The target is a bacterial Nudix hydrolase domain-containing protein: MRIPEDLYASIRQAIPIICVDLVIENSDGHFLLVKRTNHPLKAEWWVPGGRLLHSETVMSGAIRKGKEELGIELENLTFMGFFEETFEVDCRGADIPYHTISLVYRSRVVDSDHIRLDEQSSDFIWATALPEKFIIKKGEEFQ

The starting design is a minibinder of 69 residues: SLNYPLFYARNVKDRLSKRRGELSDEEIVEEAEKMLEGFAERNELSEEELEEMRESFDELFEEYKRRHQ

Structure prediction before any mutation:
Amino acid sequence: MRIPEDLYASIRQAIPIICVDLVIENSDGHFLLVKRTNHPLKAEWWVPGGRLLHSETVMSGAIRKGKEELGIELENLTFMGFFEETFEVDCRGADIPYHTISLVYRSRVVDSDHIRLDEQSSDFIWATALPEKFIIKKGEEFQ
Amino acid sequence: SLNYPLFYARNVKDRLSKRRGELSDEEIVEEAEKMLEGFAERNELSEEELEEMRESFDELFEEYKRRHQ
Repeated sequence: MRIPEDLYASIRQAIPIICVDLVIENSDGHFLLVKRTNHPLKAEWWVPGGRLLHSETVMSGAIRKGKEELGIELENLTFMGFFEETFEVDCRGADIPYHTISLVYRSRVVDSDHIRLDEQSSDFIWATALPEKFIIKKGEEFQ
Repeated sequence: SLNYPLFYARNVKDRLSKRRGELSDEEIVEEAEKMLEGFAERNELSEEELEEMRESFDELFEEYKRRHQ
């Protein structure tokens, strides 16, 4: 169930938001990046993903984002670690901190899959590398 | 840093190379031009960036043709 936009604005000012991000690889070892239409990172090329819904598991959230955002059925998801970020701009461009903790899942797809973006992304590419600022943290690195 | 226009040019070469035989090489080049121009327009790329994509596609497709004679 989606939270009304006014309520969500209040929530994200009070607590960090838990998200799921997807590292999707094709058979050539290239990564799916999408061009974002909303803040944070509006008009930037980034990994697909978004906020986890209340009462949904992280795995089901990952699968849901794959279907909603990309029109694909993700399989064989593997946990990669987490990405934490504070953004200075909210989804409306205001200077309000936007704090996220994203659980990062990897999935490998066959090139014959058809990407069908929803309104959250304006374009996509298969890139040879992930964005430099997308730094996944795991285990011993955190210590 | 990442060069998104050059990633797209590679994506175009990869997609269209799979249709070699169905399409002539000349038809592939024509379709690639349409795809590169479309991407440049959608993403407000400069003429210089579009030319870089053209050059990248040409180089990649010539290598592909040489390897698949």

The site centres on a target strand running from Asp123 through Ile125 and Trp126 to Ala127, followed by a loop carrying Thr128, Ala129 and Pro131. Nearby lie target Asp28, His30, Leu33, Lys35 and Trp45. The binder meets this mixed polar and hydrophobic surface with its N-terminal loop and first two helices. All structures and binding changes described here are computed predictions, not laboratory measurements.

Each mutant is built on, and compared with, the current lead, meaning the best design so far. At first that is the starting design.

Problem 1. Arg42, in the binder's second helix, forms a salt bridge with target Asp123. What does Arg42→Ala do?

Solution. Predicted binding is much weaker, and the swap is dropped. The mutant cannot be placed reliably on the target, so its contacts are unknown. Alanine has neither charge nor reach, which makes loss of the salt bridge the likely cause.

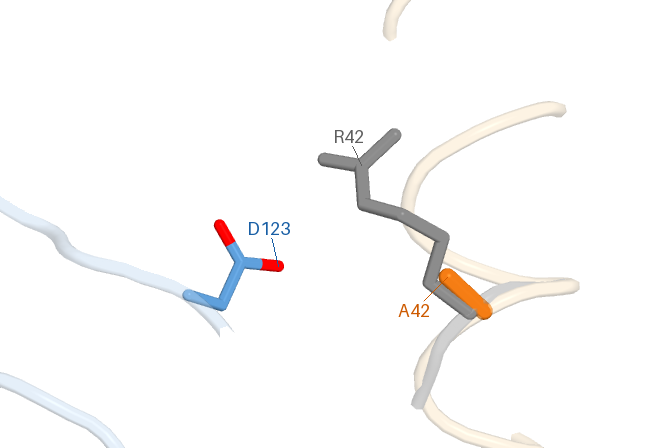
Arg42→Ala overlaid on the earlier design's pose beside target Asp123, with the old side chain gray, the new one orange and the target blue. Only one of the repeated predictions is pictured each time, with dashes for its possible hydrogen bonds; only those that persist from model to model count as bonds in the text.

Problem 2. Binder Phe39, also in the second helix, rests against target Trp45, Asp123 and Ile125. How does Phe39→Leu fare?

Solution. It comes out far behind in the prediction, so Phe39 stays. No dependable binding arrangement emerges. Leucine is still hydrophobic, but probably cannot cover these three residues as the larger, flat ring does.

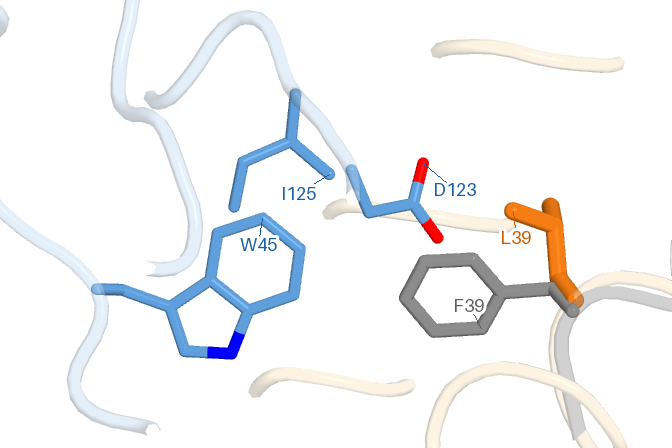
Phe39→Leu overlaid on the earlier pose, with target Trp45, Asp123 and Ile125.

Problem 3. Arg42→Lys offers target Asp123 a different positive partner in place of the binder's arginine. What follows?

Solution. The swap is expected to reduce affinity and is not kept. The binder's placement becomes uncertain. Charge alone seems insufficient, perhaps because lysine's single amine cannot reproduce the hydrogen-bonding geometry of arginine's broad guanidinium group.

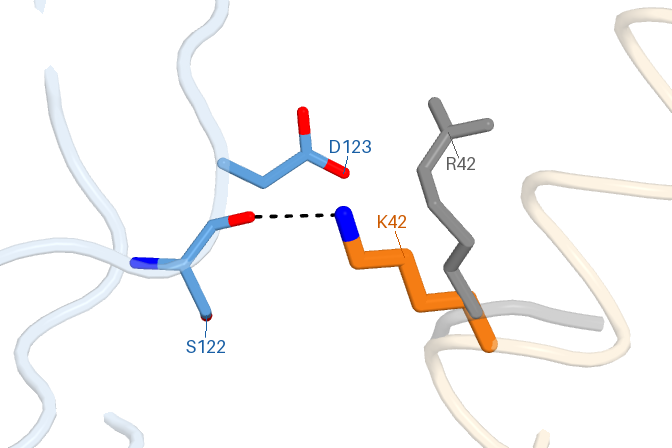
Arg42→Lys near target Ser122 and Asp123.

Problem 4. In the first helix, binder Asn11 touches target Trp126 and hydrogen-bonds to its backbone. What is the effect of Asn11→Val?

Solution. It is predicted to be very damaging, and the current lead stands. The modelled complex is too uncertain to interpret. Valine's side chain cannot form hydrogen bonds, and its branching near the backbone suits helices poorly; either could contribute.

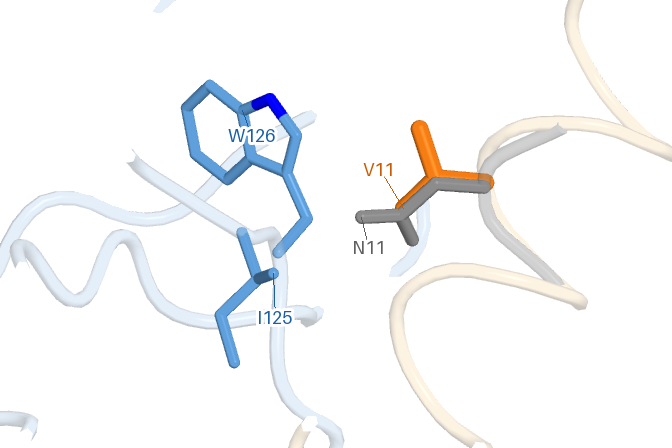
Asn11→Val overlaid on the earlier pose, with target Ile125 and Trp126.

Problem 5. Arg42→Leu puts a hydrophobic side chain where the binder pairs with target Asp123. How does the complex respond?

Solution. The swap is predicted to destabilize it greatly, so Arg42 remains. No trustworthy placement is found. Leucine offers more bulk than alanine, but bulk apparently cannot replace a charged partner for the carboxylate.

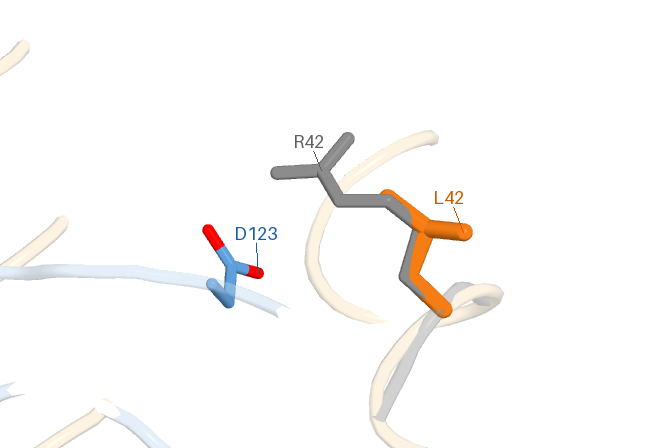
Arg42→Leu overlaid on the earlier pose, beside target Asp123.

Problem 6. Binder Phe7, in the first helix, lies against target Ile125, Ala127 and Thr128. What happens with Phe7→Tyr?

Solution. This mutant comes out ahead in the prediction and becomes the current lead. Tyr7 keeps all three contacts and adds a hydrogen bond to target Thr128. The gain plausibly comes from giving that polar residue a partner while preserving the ring's packing.

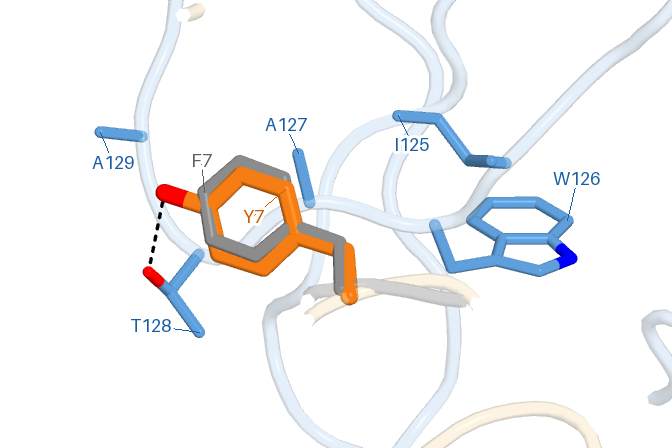
Phe7→Tyr with the target stretch from Ile125 to Ala129.

Problem 7. Ser1, at the tip of the binder's N-terminal loop, makes no lasting contact with the target. What does Ser1→Thr change?

Solution. The swap is predicted to be tolerated, leaving binding about the same, and is not carried forward. Thr1 finds no consistent partner either, which probably explains the lack of effect.

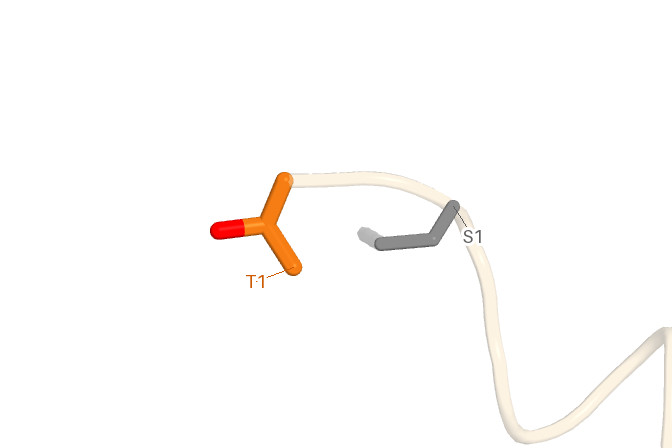
Ser1→Thr with the old binder overlaid on the new pose and no target residue close enough to draw.

Problem 8. With Tyr7 in place, binder Arg42 still forms its salt bridge to target Asp123. How does Arg42→Lys fare in this background?

Solution. Predicted binding is again weaker, and arginine is retained. This time the contacts can be read: Lys42 touches target Asp123, forms a salt bridge with it and hydrogen-bonds to the backbone of target Ser122. These contacts do not explain the loss, although arginine's shape may suit the carboxylate better.

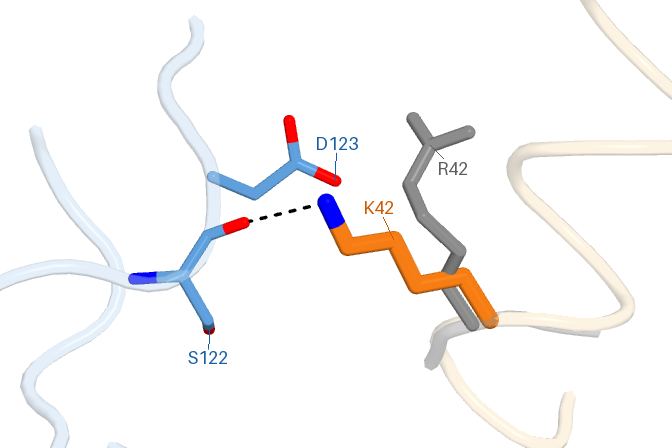
Arg42→Lys with target Ser122 and Asp123.

Problem 9. Binder Asn43, in the second helix, hydrogen-bonds to target Lys35 and Asp123. What comes of Asn43→Thr?

Solution. A large drop in affinity is expected, so the swap is discarded. The mutant has no well-defined position on the target. Asparagine's amide can accept a hydrogen bond from lysine while donating one to aspartate, and threonine's shorter side chain probably cannot span both.

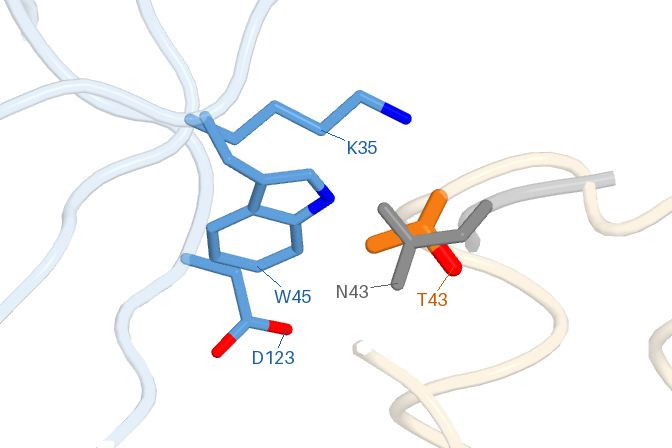
Asn43→Thr with target Lys35, Trp45 and Asp123.

Problem 10. Phe39→Tyr adds a hydroxyl to the binder ring that contacts target Trp45, Asp123 and Ile125. What is the result?

Solution. The mutant falls far behind the current lead in the prediction and is set aside. Its binding arrangement is unresolved. The hydroxyl may crowd the site or be buried without a partner. Together with the leucine result, this suggests a close fit around phenylalanine.

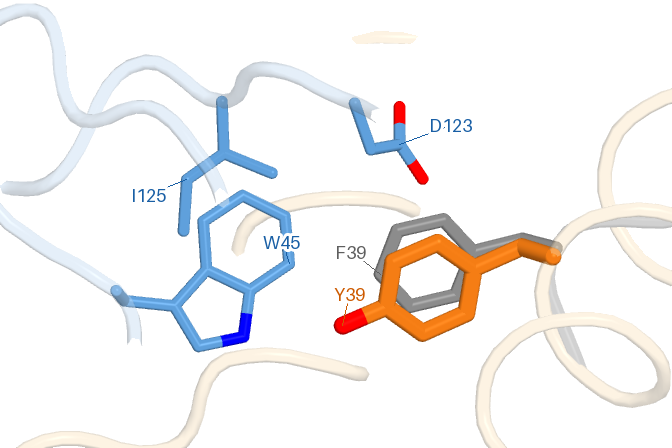
Phe39→Tyr with target Trp45, Asp123 and Ile125.

Problem 11. In the current lead, Tyr4 of the first helix sits against target Trp45 and Ile125. What does Tyr4→Val do?

Solution. The swap is expected to enhance affinity, and Val4 joins Tyr7 in the current lead. Valine keeps both contacts. Elsewhere, binder Leu2 now touches target Leu33 and Pro131, and binder Arg42 adds packing against target Asp123. The smaller side chain may let neighbouring parts of the binder settle more closely.

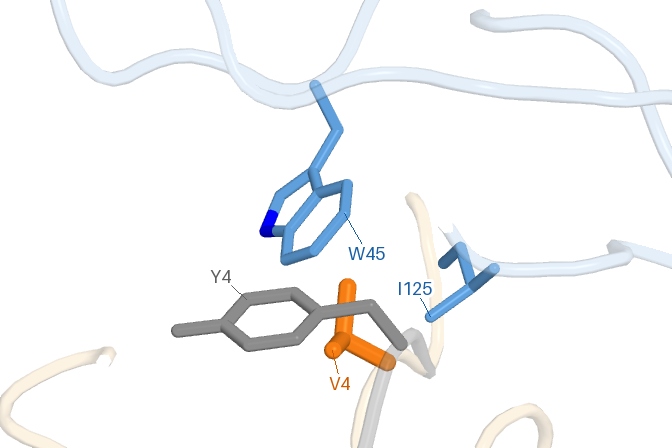
Tyr4→Val with target Trp45 and Ile125.

Problem 12. Binder Tyr8, one helical turn further on, leans on target Ile125. How does Tyr8→Asp fare?

Solution. It is predicted to be severely damaging, so Tyr8 stays. No reliable complex is obtained. The likely cost is twofold: aromatic packing disappears, and a charge that prefers water is put beside a hydrophobic side chain.

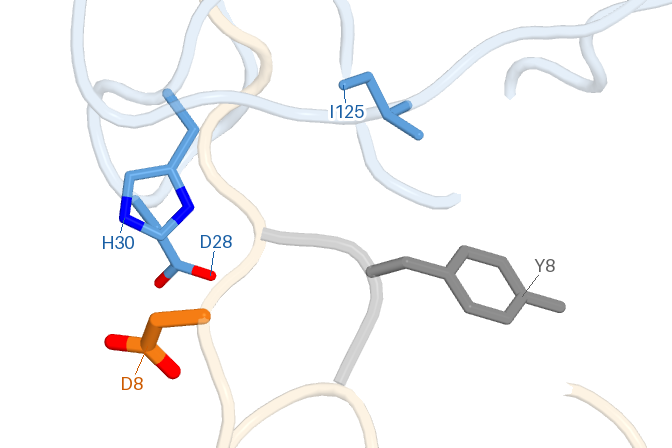
Tyr8→Asp overlaid on the earlier pose, with target Asp28, His30 and Ile125.

Problem 13. Binder Arg42 now both packs against target Asp123 and pairs with its charge. What happens with Arg42→Asn?

Solution. Predicted binding is far weaker, leaving the current lead unchanged. Where the mutant would sit is unclear. Asparagine is polar but short and neutral, so the result fits the idea that this position needs reach and positive charge, preferably in arginine's form.

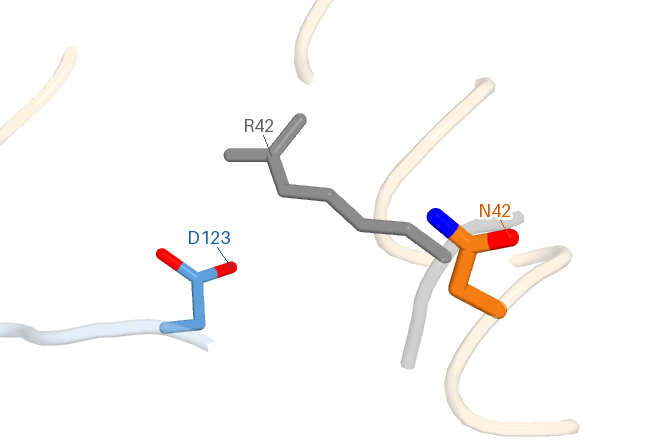
Arg42→Asn beside target Asp123.

Problem 14. Asn11→Ile replaces the binder amide that contacts target Trp126 and bonds to its backbone. What is the effect?

Solution. Strong destabilization of the complex is predicted, and Asn11 is kept. The new contacts cannot be assigned with confidence. Isoleucine offers more hydrophobic surface than valine but shares its branching and its inability to make a side-chain hydrogen bond, so the same causes probably apply.

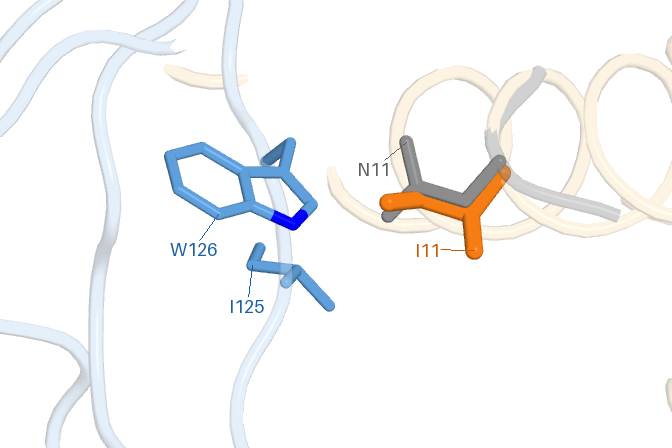
Asn11→Ile overlaid on the earlier pose, with target Ile125 and Trp126.

Problem 15. In the current lead, binder Tyr7 touches target Ile125, Ala127 and Thr128, though its earlier hydrogen bond is no longer seen. What does Tyr7→Glu do?

Solution. It is predicted to be advantageous, and the current lead now carries Glu7 with Val4. Glu7 gives up target Ile125, still touches Ala127 and Thr128, and hydrogen-bonds to both the backbone and side chain of Thr128. Binder Leu2 shifts from target Leu33 and Pro131 to Ala127 and Ala129, while binder Arg42 loses its extra packing but keeps its salt bridge. The new hydrogen bonds probably outweigh the lost packing.

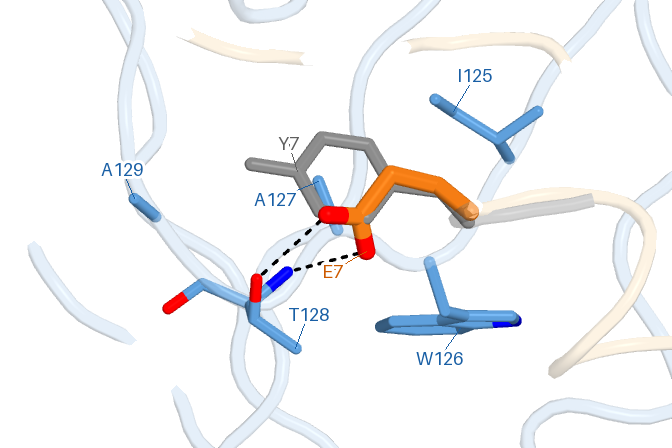
Tyr7→Glu with the target stretch from Ile125 to Ala129.

Problem 16. Binder Glu7 contacts target Ala127 and Thr128 and hydrogen-bonds to the latter. How does Glu7→His compare?

Solution. It comes out far behind in the prediction, so Glu7 remains. His7 still touches both target residues, but the hydrogen bonds vanish, and binder Leu2 loses its contact with target Ala127. This supports the inference that bonding to Thr128, beyond simply filling the space, is what favors glutamate.

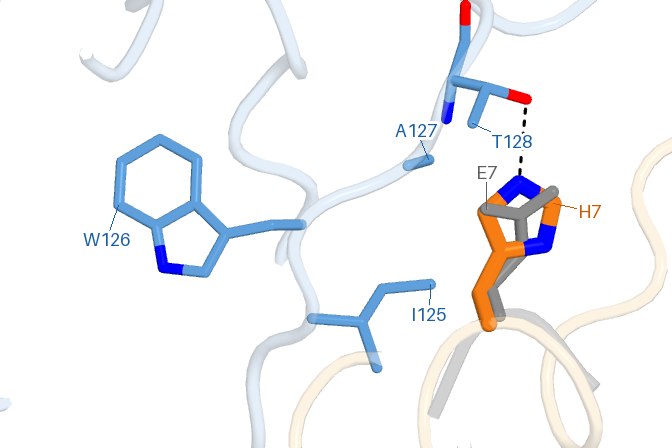
Glu7→His with target Ile125, Trp126, Ala127 and Thr128.

The best design overall differs from the start by Tyr4→Val + Phe7→Glu, with position 7 having passed through tyrosine. Its predicted binding is much stronger than the starting design's, and its interface is modelled with confidence.

Its sequence is: SLNVPLEYARNVKDRLSKRRGELSDEEIVEEAEKMLEGFAERNELSEEELEEMRESFDELFEEYKRRHQ

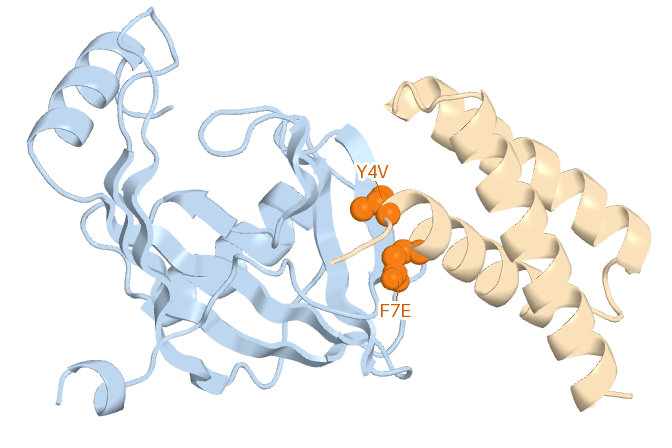
The whole final complex, with the target pale blue, the binder pale orange and the side chains that differ from the start as orange spheres.

For this target, the predictions favor a hydrophobic core flanked by closely matched polar contacts. Target Trp45 and Ile125 are covered by binder Phe39 and Val4, with Tyr8 also on Ile125. Position 39 does best with phenylalanine, while position 4 prefers compact valine to tyrosine.

On one flank, the predictions favor binder Arg42 for the salt bridge to target Asp123, and Asn43 to link target Lys35 and Asp123. On the other, they favor side chains that bond to the target's backbone: binder Asn11 at Trp126 and binder Glu7 at Thr128. In the final model, binder Leu2 adds packing, binder Arg10 bonds to target His30 and the Trp126 backbone, and binder Asp14 lies near the like charge of target Asp28. None of those three binder positions is varied, so their importance is untested.

The swaps to avoid, according to the predictions, are branched hydrophobic residues at 11, aspartate at 8, threonine at 43, histidine at 7 and shorter, neutral residues at 42. Even seemingly conservative swaps, such as lysine at 42 and leucine or tyrosine at 39, are expected to reduce affinity.